# Side-chain changes in a nanobody against a transglycosylase SLT domain-containing protein

The target was the transglycosylase SLT domain-containing protein from a Verrucomicrobiota bacterium.

Target sequence: MVGLALDYLLRTDYNIENCSGKNNVHVDTKKPAGMSLRSDAPISRQDAIQAISWLKKNFAKQIAVAVEGTHYSADHICGIACQETAYFWLRLIDKISVEDVCARCVLDASGDAPNTTRKTFPCDTKAFRKEYGDERTDALIEEANKTRLLRGYSRKNWVYKGYGLFQYDLQFIRVDPDFFFEKQWYRFDACLERVMRELRGTWARHGKIFEAIRAYNGAGNRAAVYAQNVMAYSGFSGEVSETMLA

Starting nanobody, numbered sequentially along the chain: EVQLLESGGGEVQPGGSLRLSCAASGFIIDYSMVSWYRQAPGKQREWVSTITVKGITKYAESVKGRFTISRDNAKNTLYLQMSSLRAEDTAVYYCAKASYSPLDYDDESIYKYWGQGTLVTVKP

The predicted pose of the binder on its target:
């Protein structure tokens, strides 16, 4: 798996609209080979099924309520979690509590790790400290170091940029400061509310599921790869029976 | 595997009552938008009623005040209580599970999983 800034760089772009294996094969040809996840996807199909089982066990009701009235399914939300964070927490779910999994999803060293940059505020920890002062900055550095130590890395003086199971980005700090300073990402419901708010926005702009999920991540080929992987994970999520939760 | 199995159909006189059941497996009934549809001979299948994840109930105008949709999470079962039945209620009744829960709860295309149906006959 990836540690430092490579967490951010694992997202690759594809220009593809047929991410699922649900092409209507009404012709006599067999289903196209290679409609699996891309080789650079964060986790395999096998791991995704395990991650989705854990997500549904702990959060299925909350997700079902949150997606009602939208064009997204609960499986799309599970797919996003697989793409965003499951590579980090899947091997921890039998070792730390559900609450601790959420809390430790402090990832993304972009702007501070070598050979990385950010286009949005804060571009690095120095810029963050200039605006918010030492006490608030050191608190977030400590949160990042809790994740770093859990991953076997040494401490750094870096504010990480992604928070919670869906990686709400620190670029929202100026309009949503309490999410970060009150550690609201520790709670799944707070993370879910933010990803749903963003997804409602991208649906309103695009009116198609693939494009809305693509736009949630960004633009270009990396966003297309992101959306392709999310659609594939969403398909795997549809295979995970909710009765397995009993 | 998602499965839906309807039961409770039969023959009744006009003004009579029936309760239809739909036993669900492979998913939790309370976590899904689920609906009843019906199809009379020679007619297009039509929406009858929906219960949403949040428990909000919706009815077609032709059945409002006569039919009640409900669910029982402990039995993982959807119900349709039908009363004041009329000849035009004669149809095969289907339960269906949506793959997602949009505002257009009566749009048939959102329902990916269907039962085999149960026949309700209201004698003339």
């Amino acid at each position: 798996m990836v540690g430092l800034a490579l967490d951010y760089l694992l997202r690759t772009d594809y220009n593809i609209e047929n991410c699922s294996g649900k092409n209507n094969v009404h012709v006599d040809t067999k289903k196209p080979a290679g409609m699996s996840l891309r080789s650079d996807a964060p986790i395999s199909r096998q791991d995704a099924i395990q991650a989705i089982s854990w997500l549904k066990k702990n959060f299925a009701k909350q997700i079902a309520v949150a997606v009602e009235g939208t064009h997204y399914s609960a499986d799309h939300i599970c797919g996003i979690a697989c793409q965003e964070t499951a590579y980090f927490w899947l091997r921890l779910i039998d070792k730390i509590s559900v609450e601790d999994v959420c809390a430790r999803c402090v990832l993304d060293a972009s702007g501070d790790a070598p050979n990385t940059t950010r286009k949005t505020f804060p571009c690095d920890t120095k810029a963050f400290r200039k605006e918010y002062g030492d006490e608030r900055t050191d608190a977030l550095i400590e949160e990042a170091n809790k994740t770093r130590l859990l991953r076997g890395y040494s401490r750094k003086n870096w504010v990480y940029k992604g928070y919670g199971l869906f990686q709400y980005d620190l670029q929202f700090i100026r309009v949503d400061p309490d999410f970060f300073f009150e550690k609201q990402w520790y709670r799944f419901d707070a993370c879910l509310e933010r990803v749903m708010r963003e997804l409602r926005g991208t649906w309103a702009r695009h009116g198609k599921i693939f494009e809305a999920i693509r736009a949630y991540n960004g633009a270009g080929n990396r966003a297309a790869v992101y959306a392709q992987n999310v659609m594939a994970y969403s398909g795997f999520s549809g295979e995970v029976s909710e009765t397995m939760l009993a | 595997e998602v499965q839906l199995l309807e039961s409770g159909g039969g023959e009744v006189q006009p003004g009579g009552s029936l309760r239809l059941s739909c036993a669900a497996s492979g998913f939790i009934i309370d976590y899904s938008m689920v609906s009843w549809y019906r199809q009379a001979p020679g007619k297009q299948r039509e929406w009858v009623s929906t219960i949403t994840v949040k428990g909000i109930t919706k009815y077609a105008e032709s059945v409002k005040g006569r039919f009640t949709i409900s669910r029982d999470n402990a039995k993982n079962t959807l119900y349709l209580q039908m009363s004041s039945l009329r000849a035009e209620d004669t149809a095969v009744y289907y339960c269906a599970k949506a793959s997602y829960s949009p505002l257009d709860y009566d749009d048939e295309s959102i329902y990916k999983y269907w039962g085999q149906g149960t026949l309700v006959t209201v004698k003339p």

Nothing was measured experimentally; the structures and binding effects were all computational predictions.

## Step 1: p.Leu103His

The change p.Leu103His replaced a CDR3 leucine that rested against Gly69 in a target loop. Introducing it lowered the binder's predicted affinity, and the starting design remained the parent sequence. The variant could not be placed reliably on the target, so any explanation was tentative, but a polar imidazole may have been a poor cover for the backbone around a glycine.

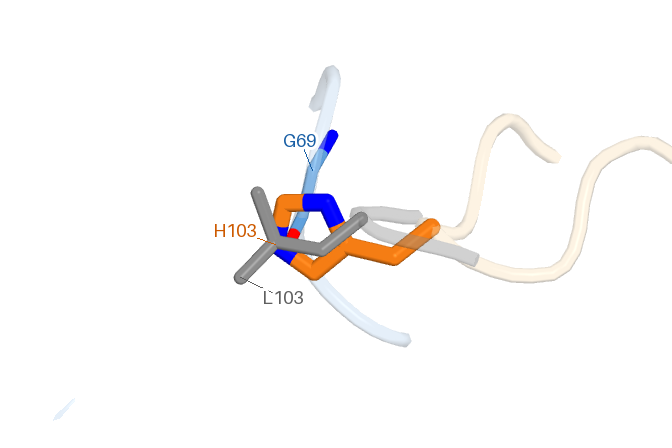
The p.Leu103His change beside target Gly69, with the old side chain in gray, the new one in orange and the target in blue. These views use one predicted model apiece and draw its polar contacts as dashes; only those that persist from model to model count as bonds in the text.

## Step 2: p.Tyr100Trp

Tyr100, also in CDR3, lay against target His71 and Ser73, and p.Tyr100Trp enlarged its ring system. With this change, the binder was expected to bind far less avidly, so tyrosine stayed. No dependable model of the complex emerged. The indole was possibly too bulky, or the tyrosine hydroxyl may have been missed.

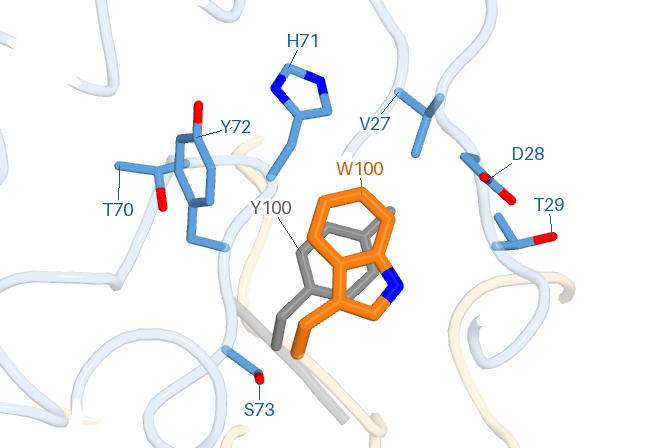
The p.Tyr100Trp change near target Val27 to Thr29 and Thr70 to Ser73.

## Step 3: p.Leu103Pro

The change p.Leu103Pro put proline in place of the leucine that covered target Gly69. This binder outperformed the parent sequence in the predictions and took its place.

Proline touched target Thr70 and His71 as well as Gly69. Elsewhere, binder Asp30 gained a salt bridge to target Lys61, while binder Val53 lost its packing against target Glu68. Because proline restricts the backbone, it may have held CDR3 in a shape that matched the target loop.

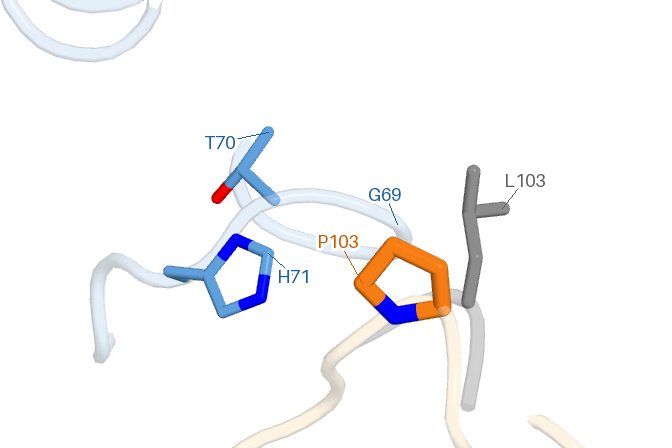
The p.Leu103Pro change with target Gly69, Thr70 and His71.

## Step 4: p.Asp30Glu, p.Lys54Arg and p.Asp106Asn

This step combined p.Asp30Glu in CDR1, p.Lys54Arg in CDR2 and p.Asp106Asn in CDR3. Asp30 had paired with target Lys61, and Asp106 had no persistent partner on the target. Lys54 had leaned on target Val65 and Glu68, hydrogen-bonding to the latter through its backbone. Introducing the three changes raised the predicted affinity, and all were carried forward.

Glu30 kept the salt bridge, and Asn106 still made no lasting contact. Arg54 retained the lysine's interactions and added a salt bridge to Glu68 and a hydrogen bond to the backbone of Val65. Binder Val53 regained its packing on Glu68, while binder Thr52 lost its hydrogen bond to that residue. Arginine's broad guanidinium can serve several acceptors at once, a plausible source of the gain, but no change was tested alone.

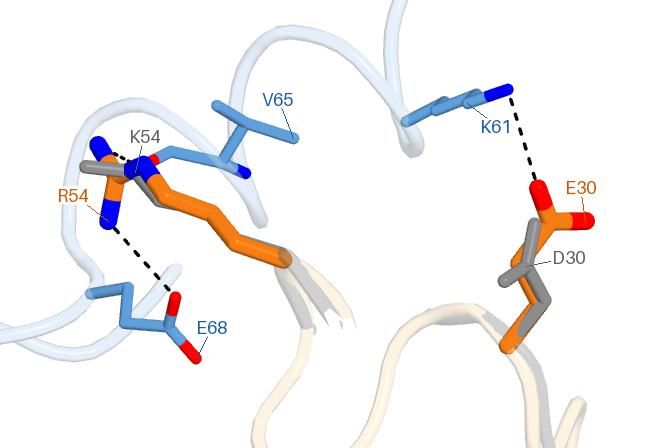
The p.Lys54Arg and p.Asp30Glu changes with target Lys61, Val65 and Glu68.

## Step 5: p.Ile28Thr

Ile28 in CDR1 sat against the target's helical residues Glu242 and Thr243, and p.Ile28Thr made it smaller and more polar. With threonine, the binder was predicted to bind about as before, and the parent sequence was retained. Thr28 only grazed Glu242, which suggested that the lost packing had contributed little.

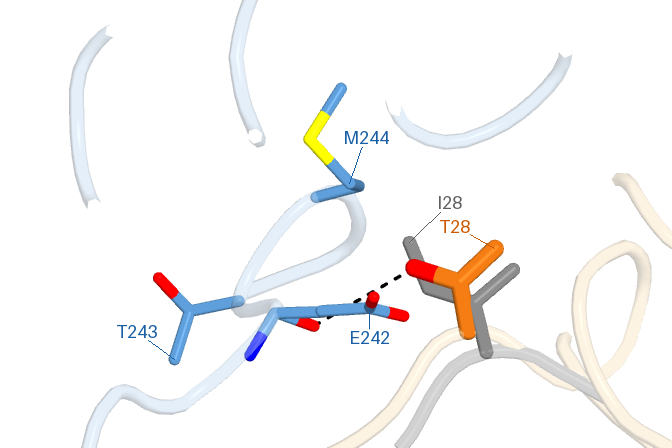
The p.Ile28Thr change with target Glu242, Thr243 and Met244.

## Step 6: p.Tyr31Trp

The change p.Tyr31Trp enlarged a CDR1 aromatic that lay on Ala60 and Lys61 in a target helix. In the calculations, this binder underperformed the parent sequence and was set aside. Tryptophan kept both contacts and also reached target Glu242, so the contacts did not explain the loss. Accommodating the larger ring may have carried a cost.

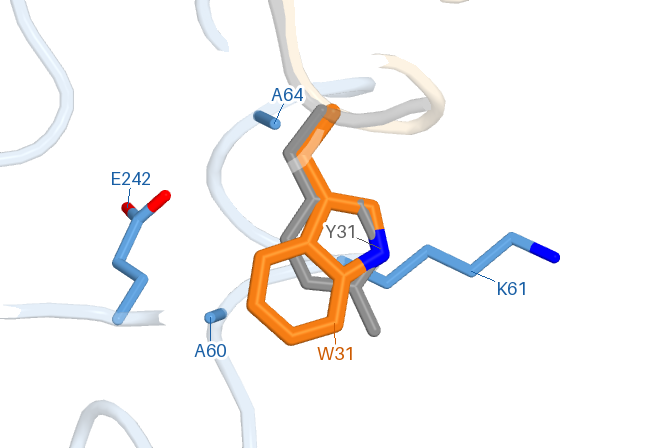
The p.Tyr31Trp change with target Ala60, Lys61, Ala64 and Glu242.

## Step 7: p.Ile28Val

The change p.Ile28Val trimmed one carbon from the isoleucine that contacted target Glu242 and Thr243. Introducing it left the computed affinity about the same, and it was not adopted. Valine packed against Glu242 and hydrogen-bonded to it through its backbone, but no longer packed on Thr243. Again, the exact side chain seemed to matter little here.

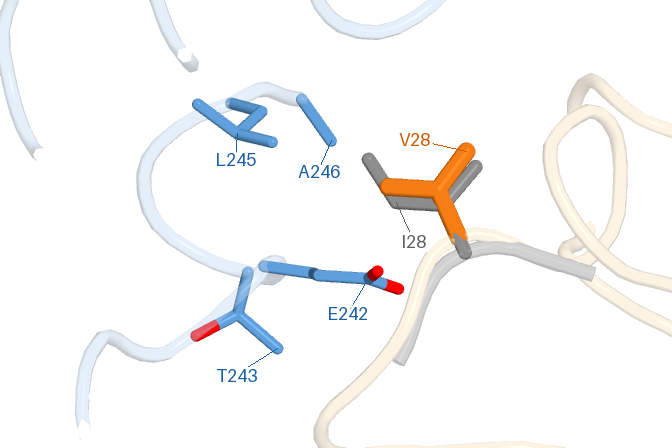
The p.Ile28Val change with target Glu242, Thr243, Leu245 and Ala246.

## Step 8: p.Val53Leu

Val53 in CDR2 nestled against target Ala64, Val65 and Glu68, where the helix ran into the loop, and its backbone hydrogen-bonded to Glu68. With p.Val53Leu, the binder was expected to bind much less avidly, and valine was kept.

The variant had no trustworthy bound arrangement. Leucine is just as nonpolar but is longer and branches farther from the backbone, so the likely problem was shape at a closely fitted site.

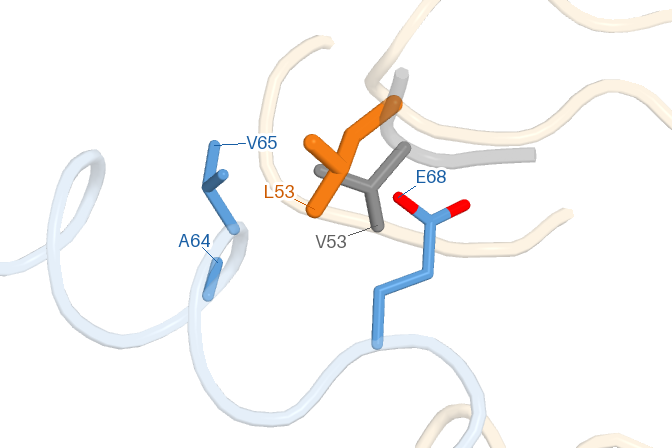
The p.Val53Leu change with target Ala64, Val65 and Glu68.

## Step 9: p.Ser101Thr

The change p.Ser101Thr added a methyl group to a CDR3 serine that touched target Glu68 and shared a main-chain hydrogen bond with target Gly69. The resulting binder was predicted to outperform the parent sequence and replaced it.

Threonine made the same contacts, so these alone did not account for the gain. Its β-branch may have steadied the backbone for the hydrogen bond, or filled the space beside Glu68 more fully.

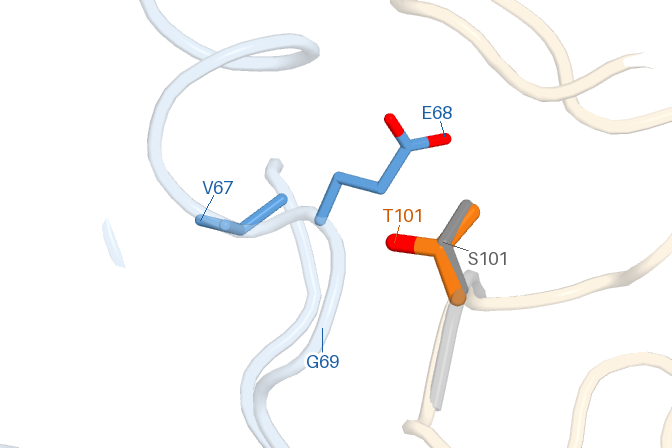
The p.Ser101Thr change with target Val67, Glu68 and Gly69.

## Step 10: p.Pro103Thr

Binder Pro103 now rested on target Gly69 and His71. Introducing p.Pro103Thr lowered the modelled affinity, so proline stayed. Threonine held on to Gly69 but lost His71, while binder Ile28 picked up a contact with target Thr243. The result fitted the idea that proline's ring supplied both backbone restraint and broader contact with the loop.

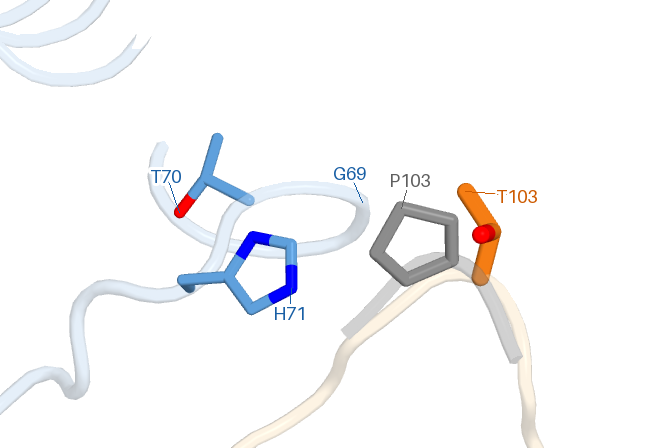
The p.Pro103Thr change with target Gly69, Thr70 and His71.

## Step 11: p.Tyr31Phe, p.Val53Thr and p.Tyr100Ile

Together, p.Tyr31Phe, p.Val53Thr and p.Tyr100Ile altered every CDR. Tyr31 had contacted target Ala60 and Lys61; Val53, target Ala64, Val65 and Glu68; and Tyr100, target His71 and Ser73. With all three changes, the binder was predicted to bind far less avidly, and the parent sequence stood.

The modelling gave no convincing complex. Removing a hydroxyl at 31, putting a polar group against nonpolar residues at 53 and losing the ring at 100 could each have hurt, but their effects could not be separated.

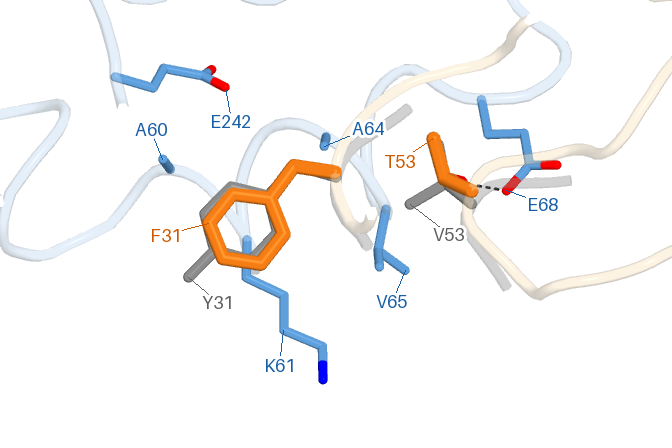
The p.Tyr31Phe and p.Val53Thr changes with target Ala60, Lys61, Ala64, Val65, Glu68 and Glu242.

## Step 12: p.Tyr31Phe, p.Thr101Asn and p.Pro103Lys

Here p.Tyr31Phe, at the contact with target Ala60 and Lys61, accompanied p.Thr101Asn and p.Pro103Lys. Thr101 had engaged target Glu68 and Gly69, and Pro103 had covered target Gly69 and His71. This binder fell far short of the parent sequence in the predictions and was dropped.

Its position on the target was too uncertain to read contacts from. Losing both the β-branch and the proline may have loosened CDR3, although p.Tyr31Phe, never tested alone, could also have contributed.

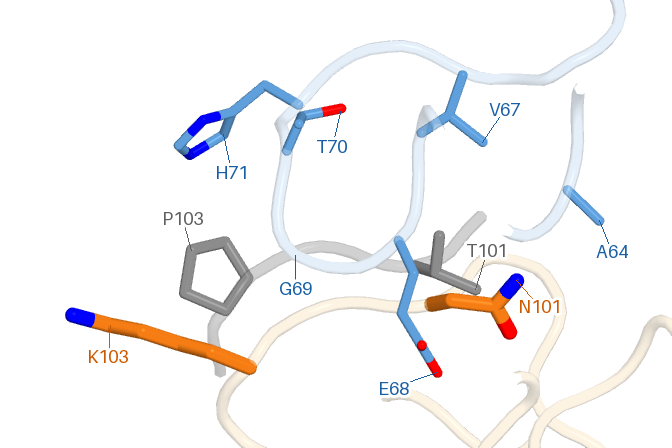
The p.Thr101Asn and p.Pro103Lys changes with target Ala64 and Val67 to His71.

## Step 13: p.Gly26Arg

The change p.Gly26Arg placed a long, charged side chain at a CDR1 position that only brushed target Ser241 and Thr243. Introducing it kept the predicted affinity roughly level, and glycine was retained. Arginine made just a glancing contact with Ser241, while binder Ile28 gained packing on Thr243. Position 26 probably lay too near the rim to matter much.

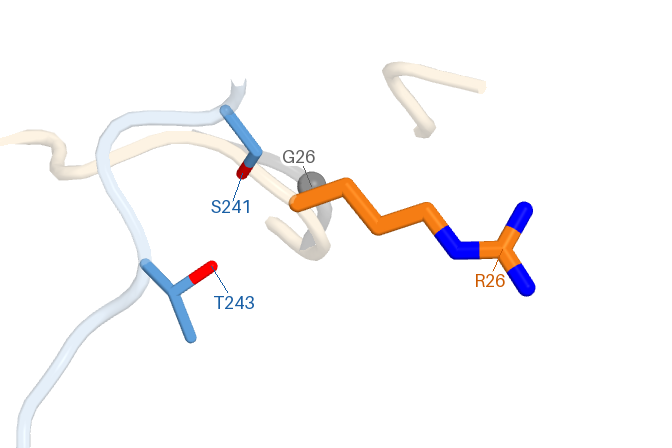
The p.Gly26Arg change with target Ser241 and Thr243.

## Step 14: p.Thr101Ala

The change p.Thr101Ala removed the hydroxyl and branch from the threonine that lay against target Glu68 and bonded to the backbone of target Gly69. With alanine, the binder was expected to bind less avidly, so threonine stayed. Both interactions survived and therefore did not explain the loss. As in step 9, threonine's advantage may have lain in backbone preference or closeness of fit.

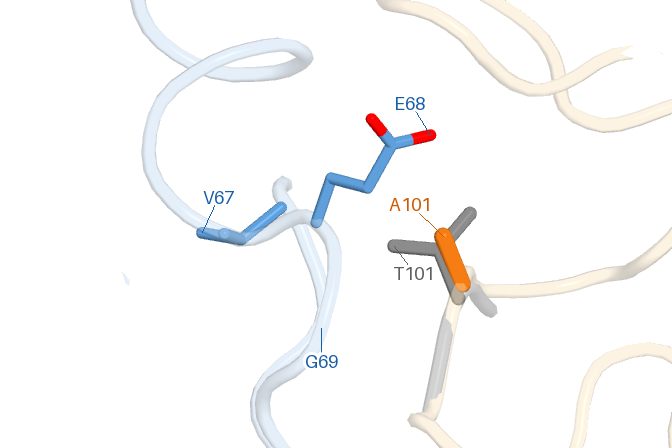
The p.Thr101Ala change with target Val67, Glu68 and Gly69.

## The resulting design and what the target wanted

The best design carried p.Asp30Glu, p.Lys54Arg, p.Ser101Thr, p.Leu103Pro and p.Asp106Asn. It fared far better than the starting nanobody in the predictions, and its interface was modelled with confidence.

Final sequence: EVQLLESGGGEVQPGGSLRLSCAASGFIIEYSMVSWYRQAPGKQREWVSTITVRGITKYAESVKGRFTISRDNAKNTLYLQMSSLRAEDTAVYYCAKASYTPPDYNDESIYKYWGQGTLVTVKP

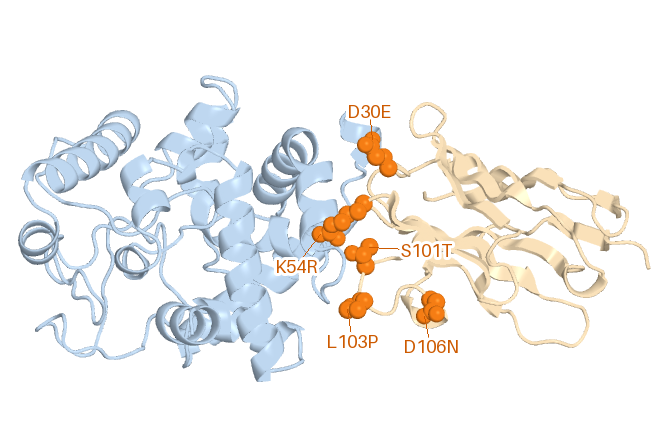
The whole final complex, with the target in pale blue, the binder in pale orange and the side chains that differ from the start as orange spheres.

The predictions favored a close fit to the target's helix and loop between Ala60 and Ser73, centered on Glu68. On the helical side, they favored a compact, nonpolar valine at binder position 53 and tyrosine at 31. Binder Arg54 and Glu30 complemented the charges of target Glu68 and Lys61, although their benefit was seen only in a combined change. Along the target loop, the preferred binder residues were tyrosine at 100, β-branched threonine at 101 and rigid proline at 103.

The predictions argued against extra bulk in this core, whether tryptophan at 31 or 100 or leucine at 53, and against giving up Thr101 or Pro103. Binder positions 26 and 28, facing target Ser241 to Thr243, tolerated the changes tried but offered no predicted gain.